Fitting a nanobody to an acidic face of a DUF2795 protein

This site on a bacterial DUF2795 domain-containing protein posed a problem of solvation. It was mostly helical and crowded with aspartates and glutamates, with little hydrophobic surface beyond a pair of leucines. Carboxylates hold water tightly, and a binder that covers them has to compensate for the water it displaces.

Target sequence: MAHHEEGKSGRGNPQNAPIAVEKYLKGVDYPATKDDLLEHAQDSGAPEDVLDIIEQMDDRDYESPVDVSKEVAKVHRSAA

Starting nanobody: EVQLVESGGGLVQPGGSLRLSCTASGMVYLIKSLGWYRQAPGNQRELAATIDRYGVPTYADSVKGRFTISRDKNTVYLQMNSLKPEDTAVYYCHLALRGRGGYDVDYWGQGTQVTVSS

A model of the two together, with the target as the first chain:
Amino acid sequence: MAHHEEGKSGRGNPQNAPIAVEKYLKGVDYPATKDDLLEHAQDSGAPEDVLDIIEQMDDRDYESPVDVSKEVAKVHRSAA
Amino acid sequence: EVQLVESGGGLVQPGGSLRLSCTASGMVYLIKSLGWYRQAPGNQRELAATIDRYGVPTYADSVKGRFTISRDKNTVYLQMNSLKPEDTAVYYCHLALRGRGGYDVDYWGQGTQVTVSS
Repeated sequence: MAHHEEGKSGRGNPQNAPIAVEKYLKGVDYPATKDDLLEHAQDSGAPEDVLDIIEQMDDRDYESPVDVSKEVAKVHRSAA
Repeated sequence: EVQLVESGGGLVQPGGSLRLSCTASGMVYLIKSLGWYRQAPGNQRELAATIDRYGVPTYADSVKGRFTISRDKNTVYLQMNSLKPEDTAVYYCHLALRGRGGYDVDYWGQGTQVTVSS
């Protein structure tokens, strides 16, 4: 859809917000289930594209932020 | 926006069977429960069957042993066997989502008529 435009200088398109899943998972207590991660991200104000990434992760326990980051990378490759 | 699409209702004789389905689409994260409520004419809407995010079902006493609920991701199915005239109602798909801060957010389908009559 073309932008209705007139100069929207300084304004980003919300639907293109960066997918920075890790910032919305700061403070998670591990081990954490996928639902724990989703709840934490939702309560941290995560946008829909971040929640969608977490939703696509395997439904298992996650042991650390590194465990989550590996799974997020896998989801990103599959979402191409 | 969340949408619920129901199907499977109809007219059936006592002792017959029907299978309802409902698919939730859109921004559907953190489902608390997905399932069916029903409303007969002149009555309040009541639970028939729901299933939570762990697959644990809850049934009204009046349908236990006759109805079976199952879920595949965002789709829920209700197998209704040994139907009785008392099961005649509009069946509404119901979705409860967790909203930010843990509050429930509820969505309802448009309803599908189930009529059990000779």

Every structure and outcome here was computed, with each verdict resting on a predicted interface rather than on an experiment. Each candidate was made from the best design so far, the incumbent, and compared with it. Numbering runs sequentially along each chain and follows no antibody scheme.

1. With L30N + R100K, predicted binding was weaker, and the nanobody had no reliable placement. In CDR1, L30 had rested against target D35, L38, E39 and Q42, while R100 in CDR3 had touched target Q42 and hydrogen-bonded to the D43 backbone. Asparagine offers less nonpolar surface and lysine lacks the guanidinium group, so either swap could have been responsible.

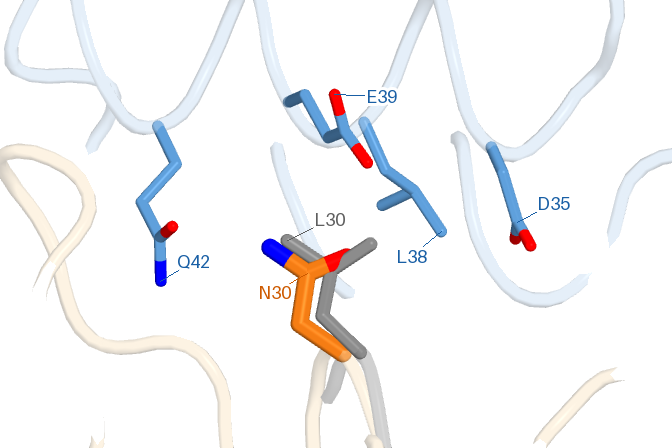
L30N overlaid on the incumbent's pose, with the old side chain gray, the new one orange, and target D35, L38, E39 and Q42 blue. Only one of the repeated predictions is pictured each time, with dashes for its possible hydrogen bonds; a bond that most other predictions lack is treated as absent in the text.

2. Y29W + R53Y weakened the modelled interaction. Y29 in CDR1 had lain along target L51, D52 and E55 and hydrogen-bonded to the E48 backbone, and R53 in CDR2 had formed salt bridges with target D35 and E39. The new pose was uncertain, but losing a hydroxyl at one position and a positive charge at the other plausibly hurt.

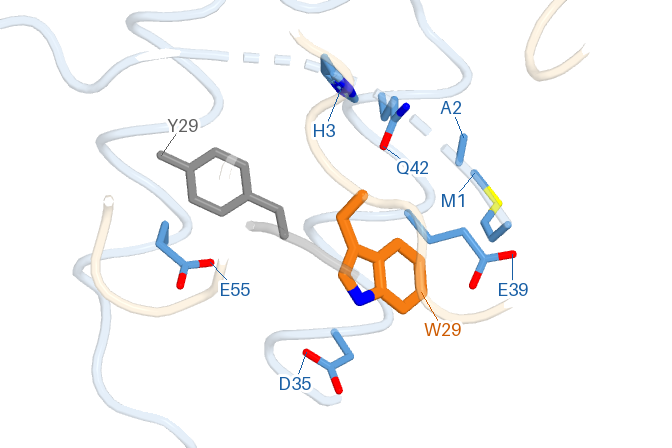
Y29W, with target residues including D35, E39, Q42 and E55.

3. Predicted binding also weakened with Y54F + R100K, which gave no dependable pose. Y54 in CDR2 had made no lasting contact, so suspicion fell on the replacement of R100, whose bond to the target backbone lysine might not reproduce. The two effects were not separated.

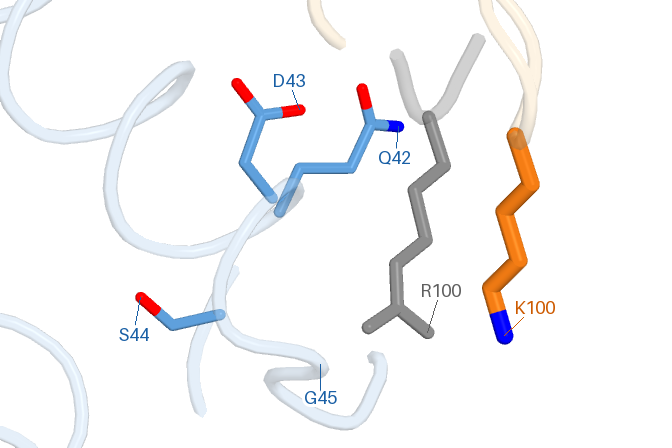
R100K beside target Q42, D43, S44 and G45.

4. Y29N + Y54F made the modelled interaction weaker and left the pose unresolved. Asparagine can hydrogen-bond, but it was probably too short to cover the target helix from E48 to E55 as the tyrosine had.

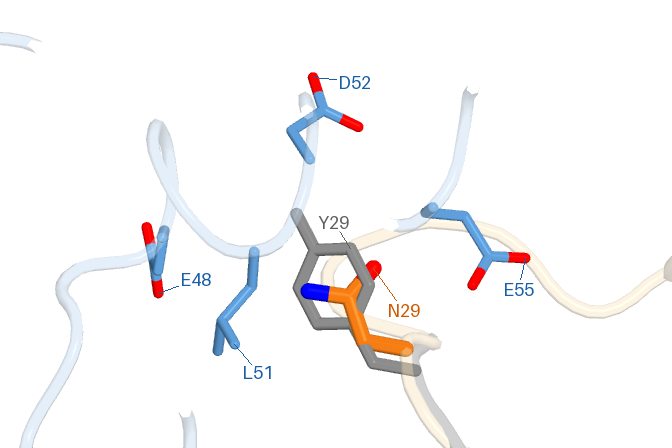
Y29N overlaid on the incumbent's pose, with target E48, L51, D52 and E55.

5. For L30I + R53L, predicted binding was weaker, with no trustworthy placement. Leucine could not replace the salt bridges from R53 to target D35 and E39, and isoleucine, which branches nearer the backbone, may have fitted less well against target L38.

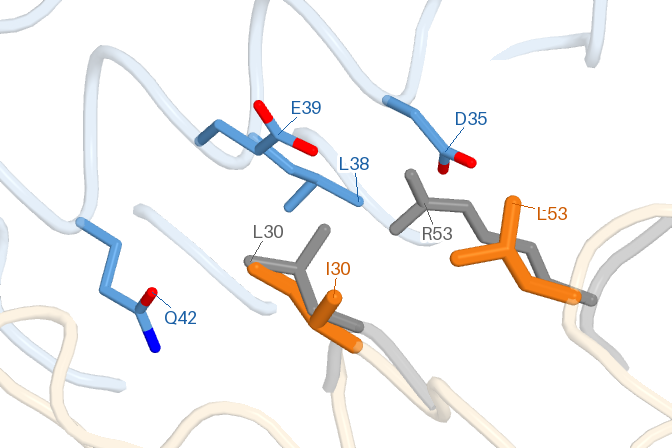
L30I + R53L on the incumbent's pose, with target D35, L38, E39 and Q42.

6. M27H + G101F strengthened the modelled interaction, and this candidate became the incumbent. In CDR1, methionine had merely leaned on target E48, whereas histidine kept that contact and hydrogen-bonded to E48 and D52. In CDR3, F101 preserved the glycine's backbone hydrogen bond to target D43 and added packing against that residue. Either a polar partner for the carboxylates or the extra covered surface could have supplied the gain.

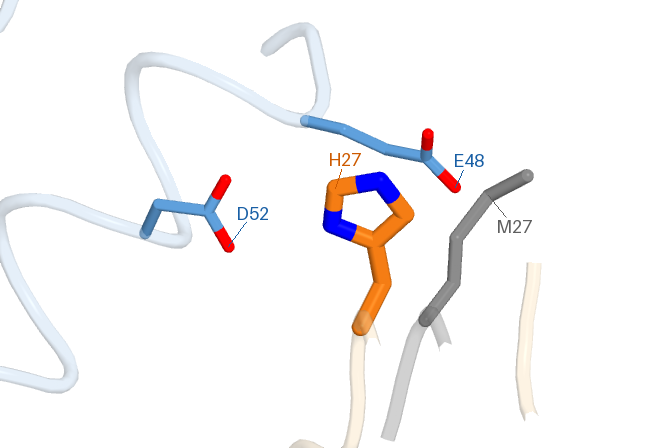
M27H beside target E48 and D52.

7. With L30I + R100V, predicted binding was much weaker. L30 had sat against target D35, L38 and E39, and R100 had lain over target Q42 and D43, bonding to the backbone of both. No clear pose emerged, but valine's side chain cannot donate such bonds, and isoleucine's shape remained a possible contributor.

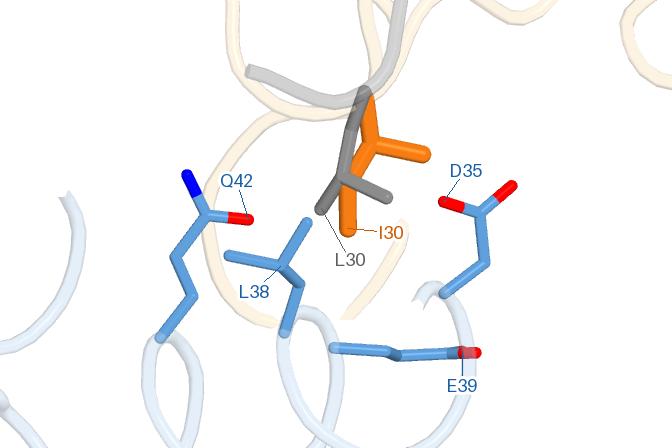
L30I among target D35, L38, E39 and Q42.

8. G99S + F101S left the modelled interaction far weaker and the placement doubtful. G99 had only grazed target Q42, while F101 had covered target D43. Serine removed the ring at 101, and a side chain at 99 may have restricted a CDR3 conformation that glycine allowed.

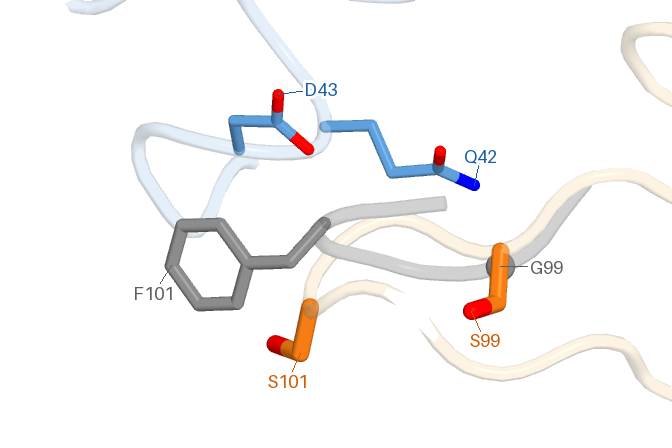
G99S + F101S overlaid on the incumbent's pose, with target Q42 and D43.

9. With Y54H + L97R, predicted binding was stronger, and both swaps were carried forward. H54, like the tyrosine, made no steady contact. In CDR3, R97 just brushed target Q42, where leucine had had no regular partner. Binder H27 gained packing against target D52, while binder Y29 lost its contacts with D52 and its bond to the E48 backbone. These contacts did not explain the gain, though added positive charge may have suited the acidic surface.

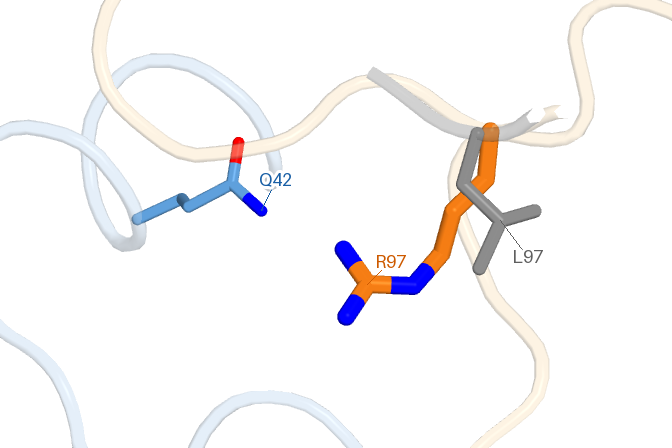
L97R near target Q42.

10. G99T + F101I greatly weakened the modelled interaction, and no reliable pose was found. Both swaps put β-branched residues into the stretch of CDR3 that had faced target Q42 and D43. They may have strained the loop, or isoleucine may have been a poor substitute for a flat ring.

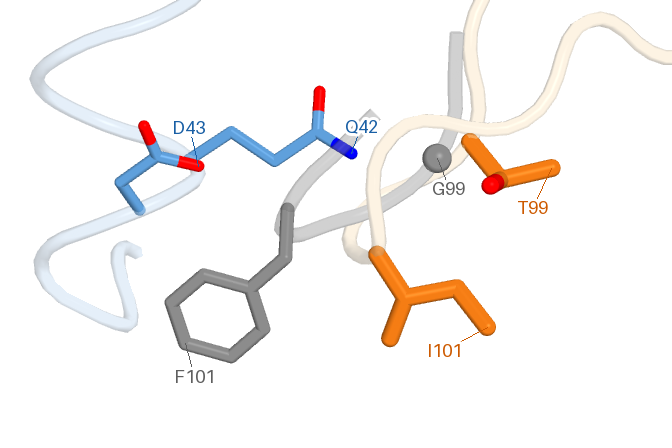
G99T + F101I beside target Q42 and D43.

11. V28I + F101K gave much weaker predicted binding. In CDR1, I28 lost the valine's glancing contact with target E55. K101 kept the backbone hydrogen bond to target D43 but neither packed against it nor formed a salt bridge. The pose shifted, with binder H27 losing target D52 and binder R98 losing a hydrogen bond to target Q42. Positive charge apparently could not stand in for the ring, although the swap at 28 may have contributed.

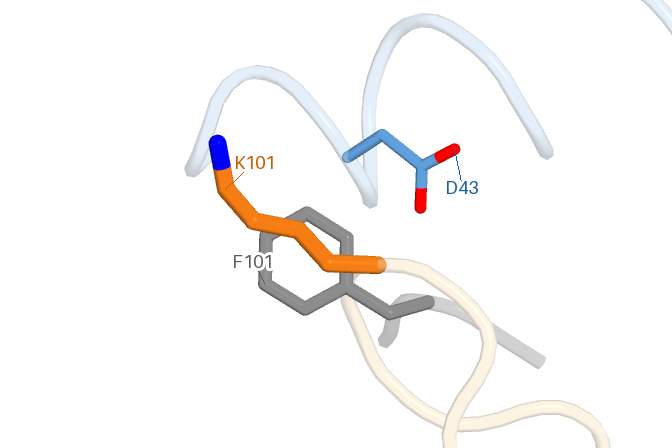
F101K beside target D43.

12. After H27M + L30G, the modelled interaction was far weaker, with no settled pose. Methionine could not offer the histidine's hydrogen bonds to target E48 and D52, and glycine left no side chain to meet target D35, L38 and E39. CDR1 probably lost its hold on both patches.

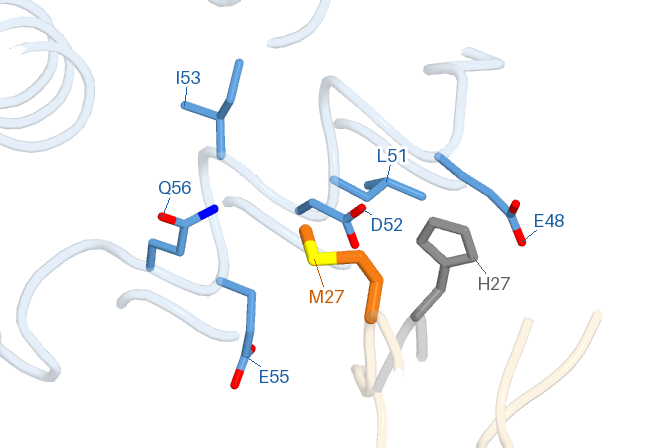
H27M on the incumbent's pose, with target residues including E48, L51, D52 and E55.

13. H27R + Y29Q sharply weakened predicted binding. H27 had bonded to target E48 and D52, and Y29 had by then been resting on target L38, L51 and E55. The new geometry was uncertain, but glutamine probably covered those leucines poorly, and arginine's charge did not rescue the pair.

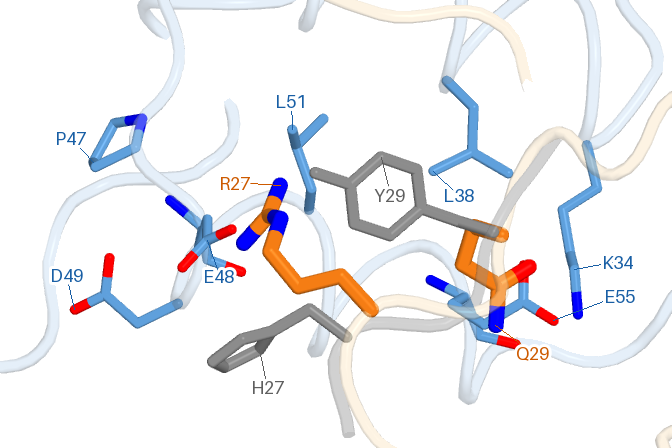
H27R + Y29Q on the incumbent's pose, with target residues including L38, E48, L51 and E55.

14. With L30Q + F101P, the modelled interaction became much weaker and the pose ambiguous. Glutamine put a polar amide where leucine had met target L38. Proline removed the ring that had covered target D43 and, lacking an amide hydrogen, may also have broken the backbone bond to it.

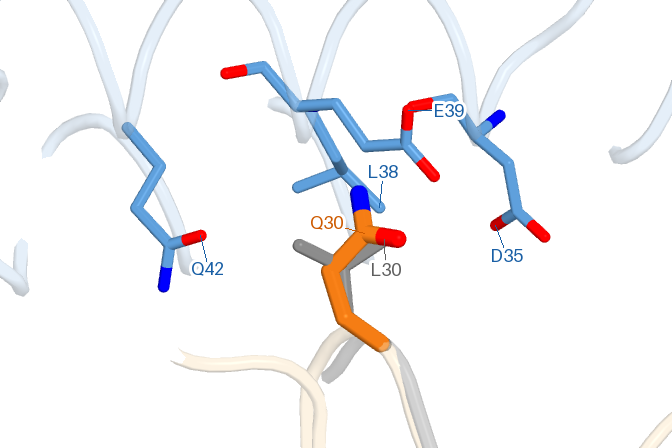
L30Q overlaid on the incumbent's pose, with target D35, L38, E39 and Q42.

15. L30F + D104G gave stronger predicted binding and became the incumbent. F30 kept the leucine's contacts with target D35, L38 and E39, and its backbone gained a hydrogen bond to target E55. Binder Y29 now packed against and bonded to target E48, while binder H27 gave up its own bond to E48. Binder R53 came close to target K34, a potentially repulsive pairing. Position 104 in CDR3 had no steady contact before or after, so the larger ring may have reseated CDR1, though an indirect effect of the glycine or the lost negative charge was also possible.

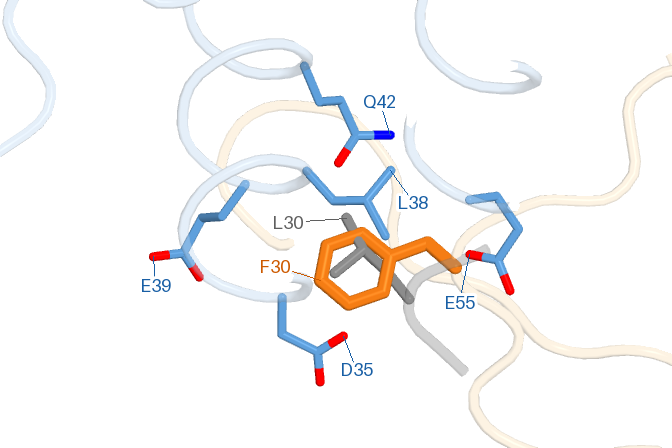
L30F with target D35, L38, E39, Q42 and E55.

16. R53F + G99W made the modelled interaction far weaker, leaving no dependable placement. R53 had been forming salt bridges with target D35 and E55, and their loss probably outweighed any relief of repulsion from target K34. Tryptophan might also have crowded CDR3 near target Q42.

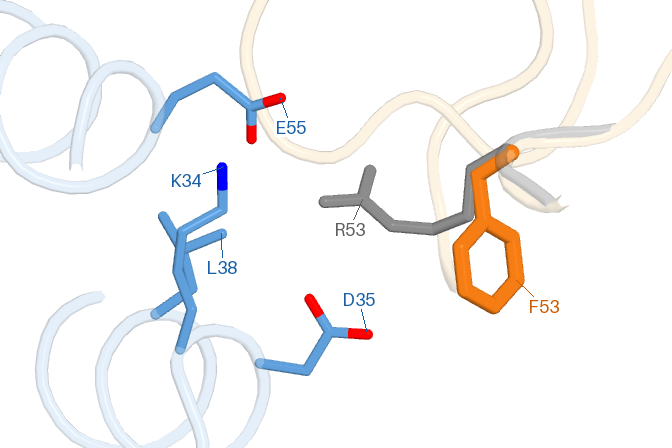
R53F on the incumbent's pose, with target K34, D35, L38 and E55.

17. For H27K + R53Q, predicted binding was much weaker. K27 formed a salt bridge with target D52 but lost the histidine's packing, and Q53 no longer engaged the target steadily. Binder E1 and Y29 lost hydrogen bonds to target E48, although Y29 picked up contacts with D52, and binder F30 exchanged target D35 for Q42. The new ion pair seemingly could not repay these losses, particularly that of the arginine's bridges.

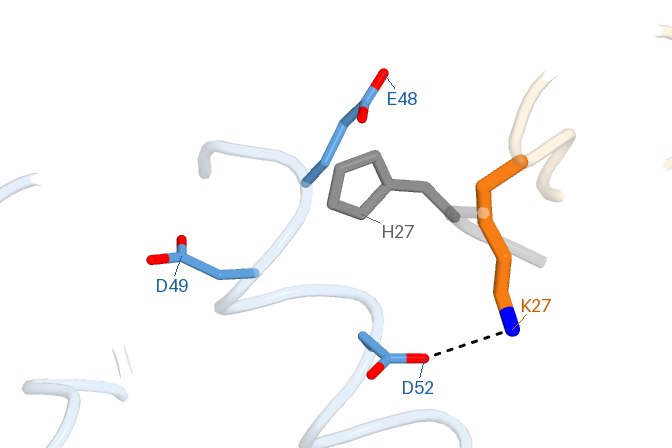
H27K beside target E48, D49 and D52.

18. Y29F + R100S greatly weakened the modelled interaction, and the pose became unreliable. Phenylalanine kept the ring but lacked the hydroxyl for bonding to target E48. Serine was probably too short to reach the backbone of target Q42 and D43 as arginine had.

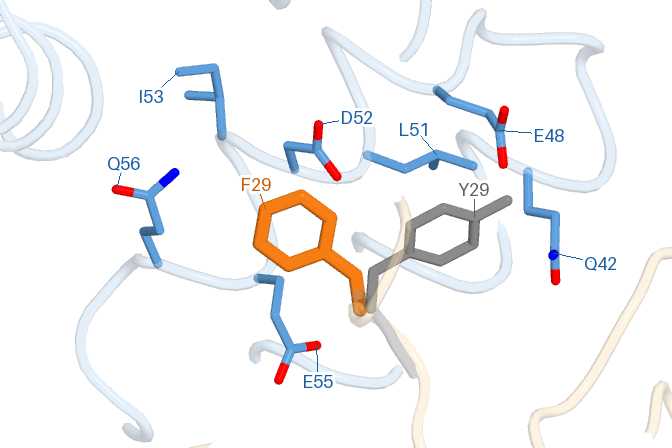
Y29F on the incumbent's pose, with target residues including E48, L51, D52 and E55.

19. With F30M + R98G, predicted binding was far weaker, and no convincing pose remained. R98 in CDR3 had formed salt bridges with target E39 and D43 and hydrogen-bonded to Q42, so removing its side chain was probably costly. Flexible methionine may also have covered target D35, L38 and E39 less well than the ring.

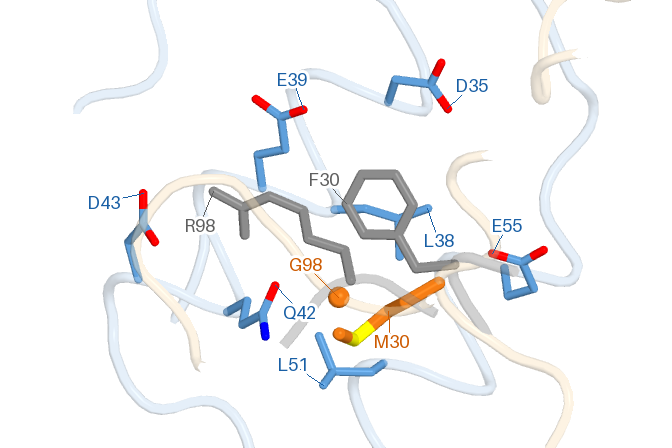
F30M + R98G, with target residues including D35, L38, E39, Q42 and D43.

The best design overall was candidate 15, carrying M27H + L30F + Y54H + L97R + G101F + D104G. Its predicted binding was far stronger than that of the starting nanobody, although its interface was modelled with only moderate confidence.

Final nanobody: EVQLVESGGGLVQPGGSLRLSCTASGHVYFIKSLGWYRQAPGNQRELAATIDRHGVPTYADSVKGRFTISRDKNTVYLQMNSLKPEDTAVYYCHLARRGRFGYGVDYWGQGTQVTVSS

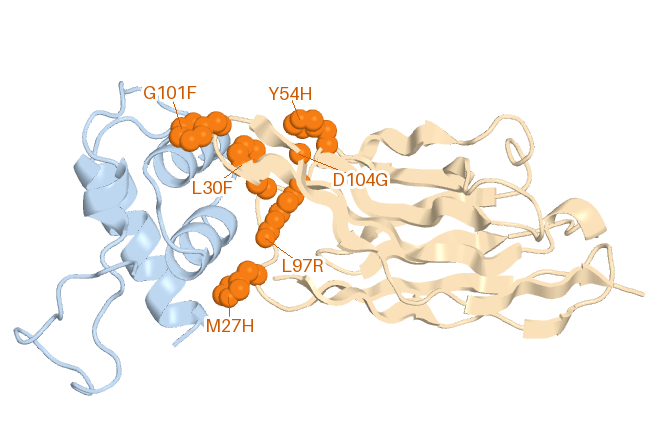
The whole final complex, with the target pale blue, the binder pale orange, and side chains that differ from the start as orange spheres.

Because the swaps always came in pairs, the preferences of single positions remained inferences. The predictions favored a binder that met this acidic face with well-placed arginines and aromatic rings. Binder R53 paired with target D35 and E55, R98 with target E39 and D43, and R97, in the final model, with target E48, while R100 bonded to the target backbone at Q42 and D43. Among the binder's rings, they favored histidine at 27 for target D52, tyrosine at 29 for target E48, L51 and E55, phenylalanine at 30 for the patch around target L38, and phenylalanine at 101 against target D43.

The predictions argued against replacing the binder's arginines at 53, 98 or 100, exchanging Y29 even for another aromatic, giving G99 a side chain, or putting small or polar residues at 30 and 101. Nor did they reward positive charge everywhere: every candidate that traded the ring at 27 or 101 for lysine or arginine was predicted to bind much more weakly.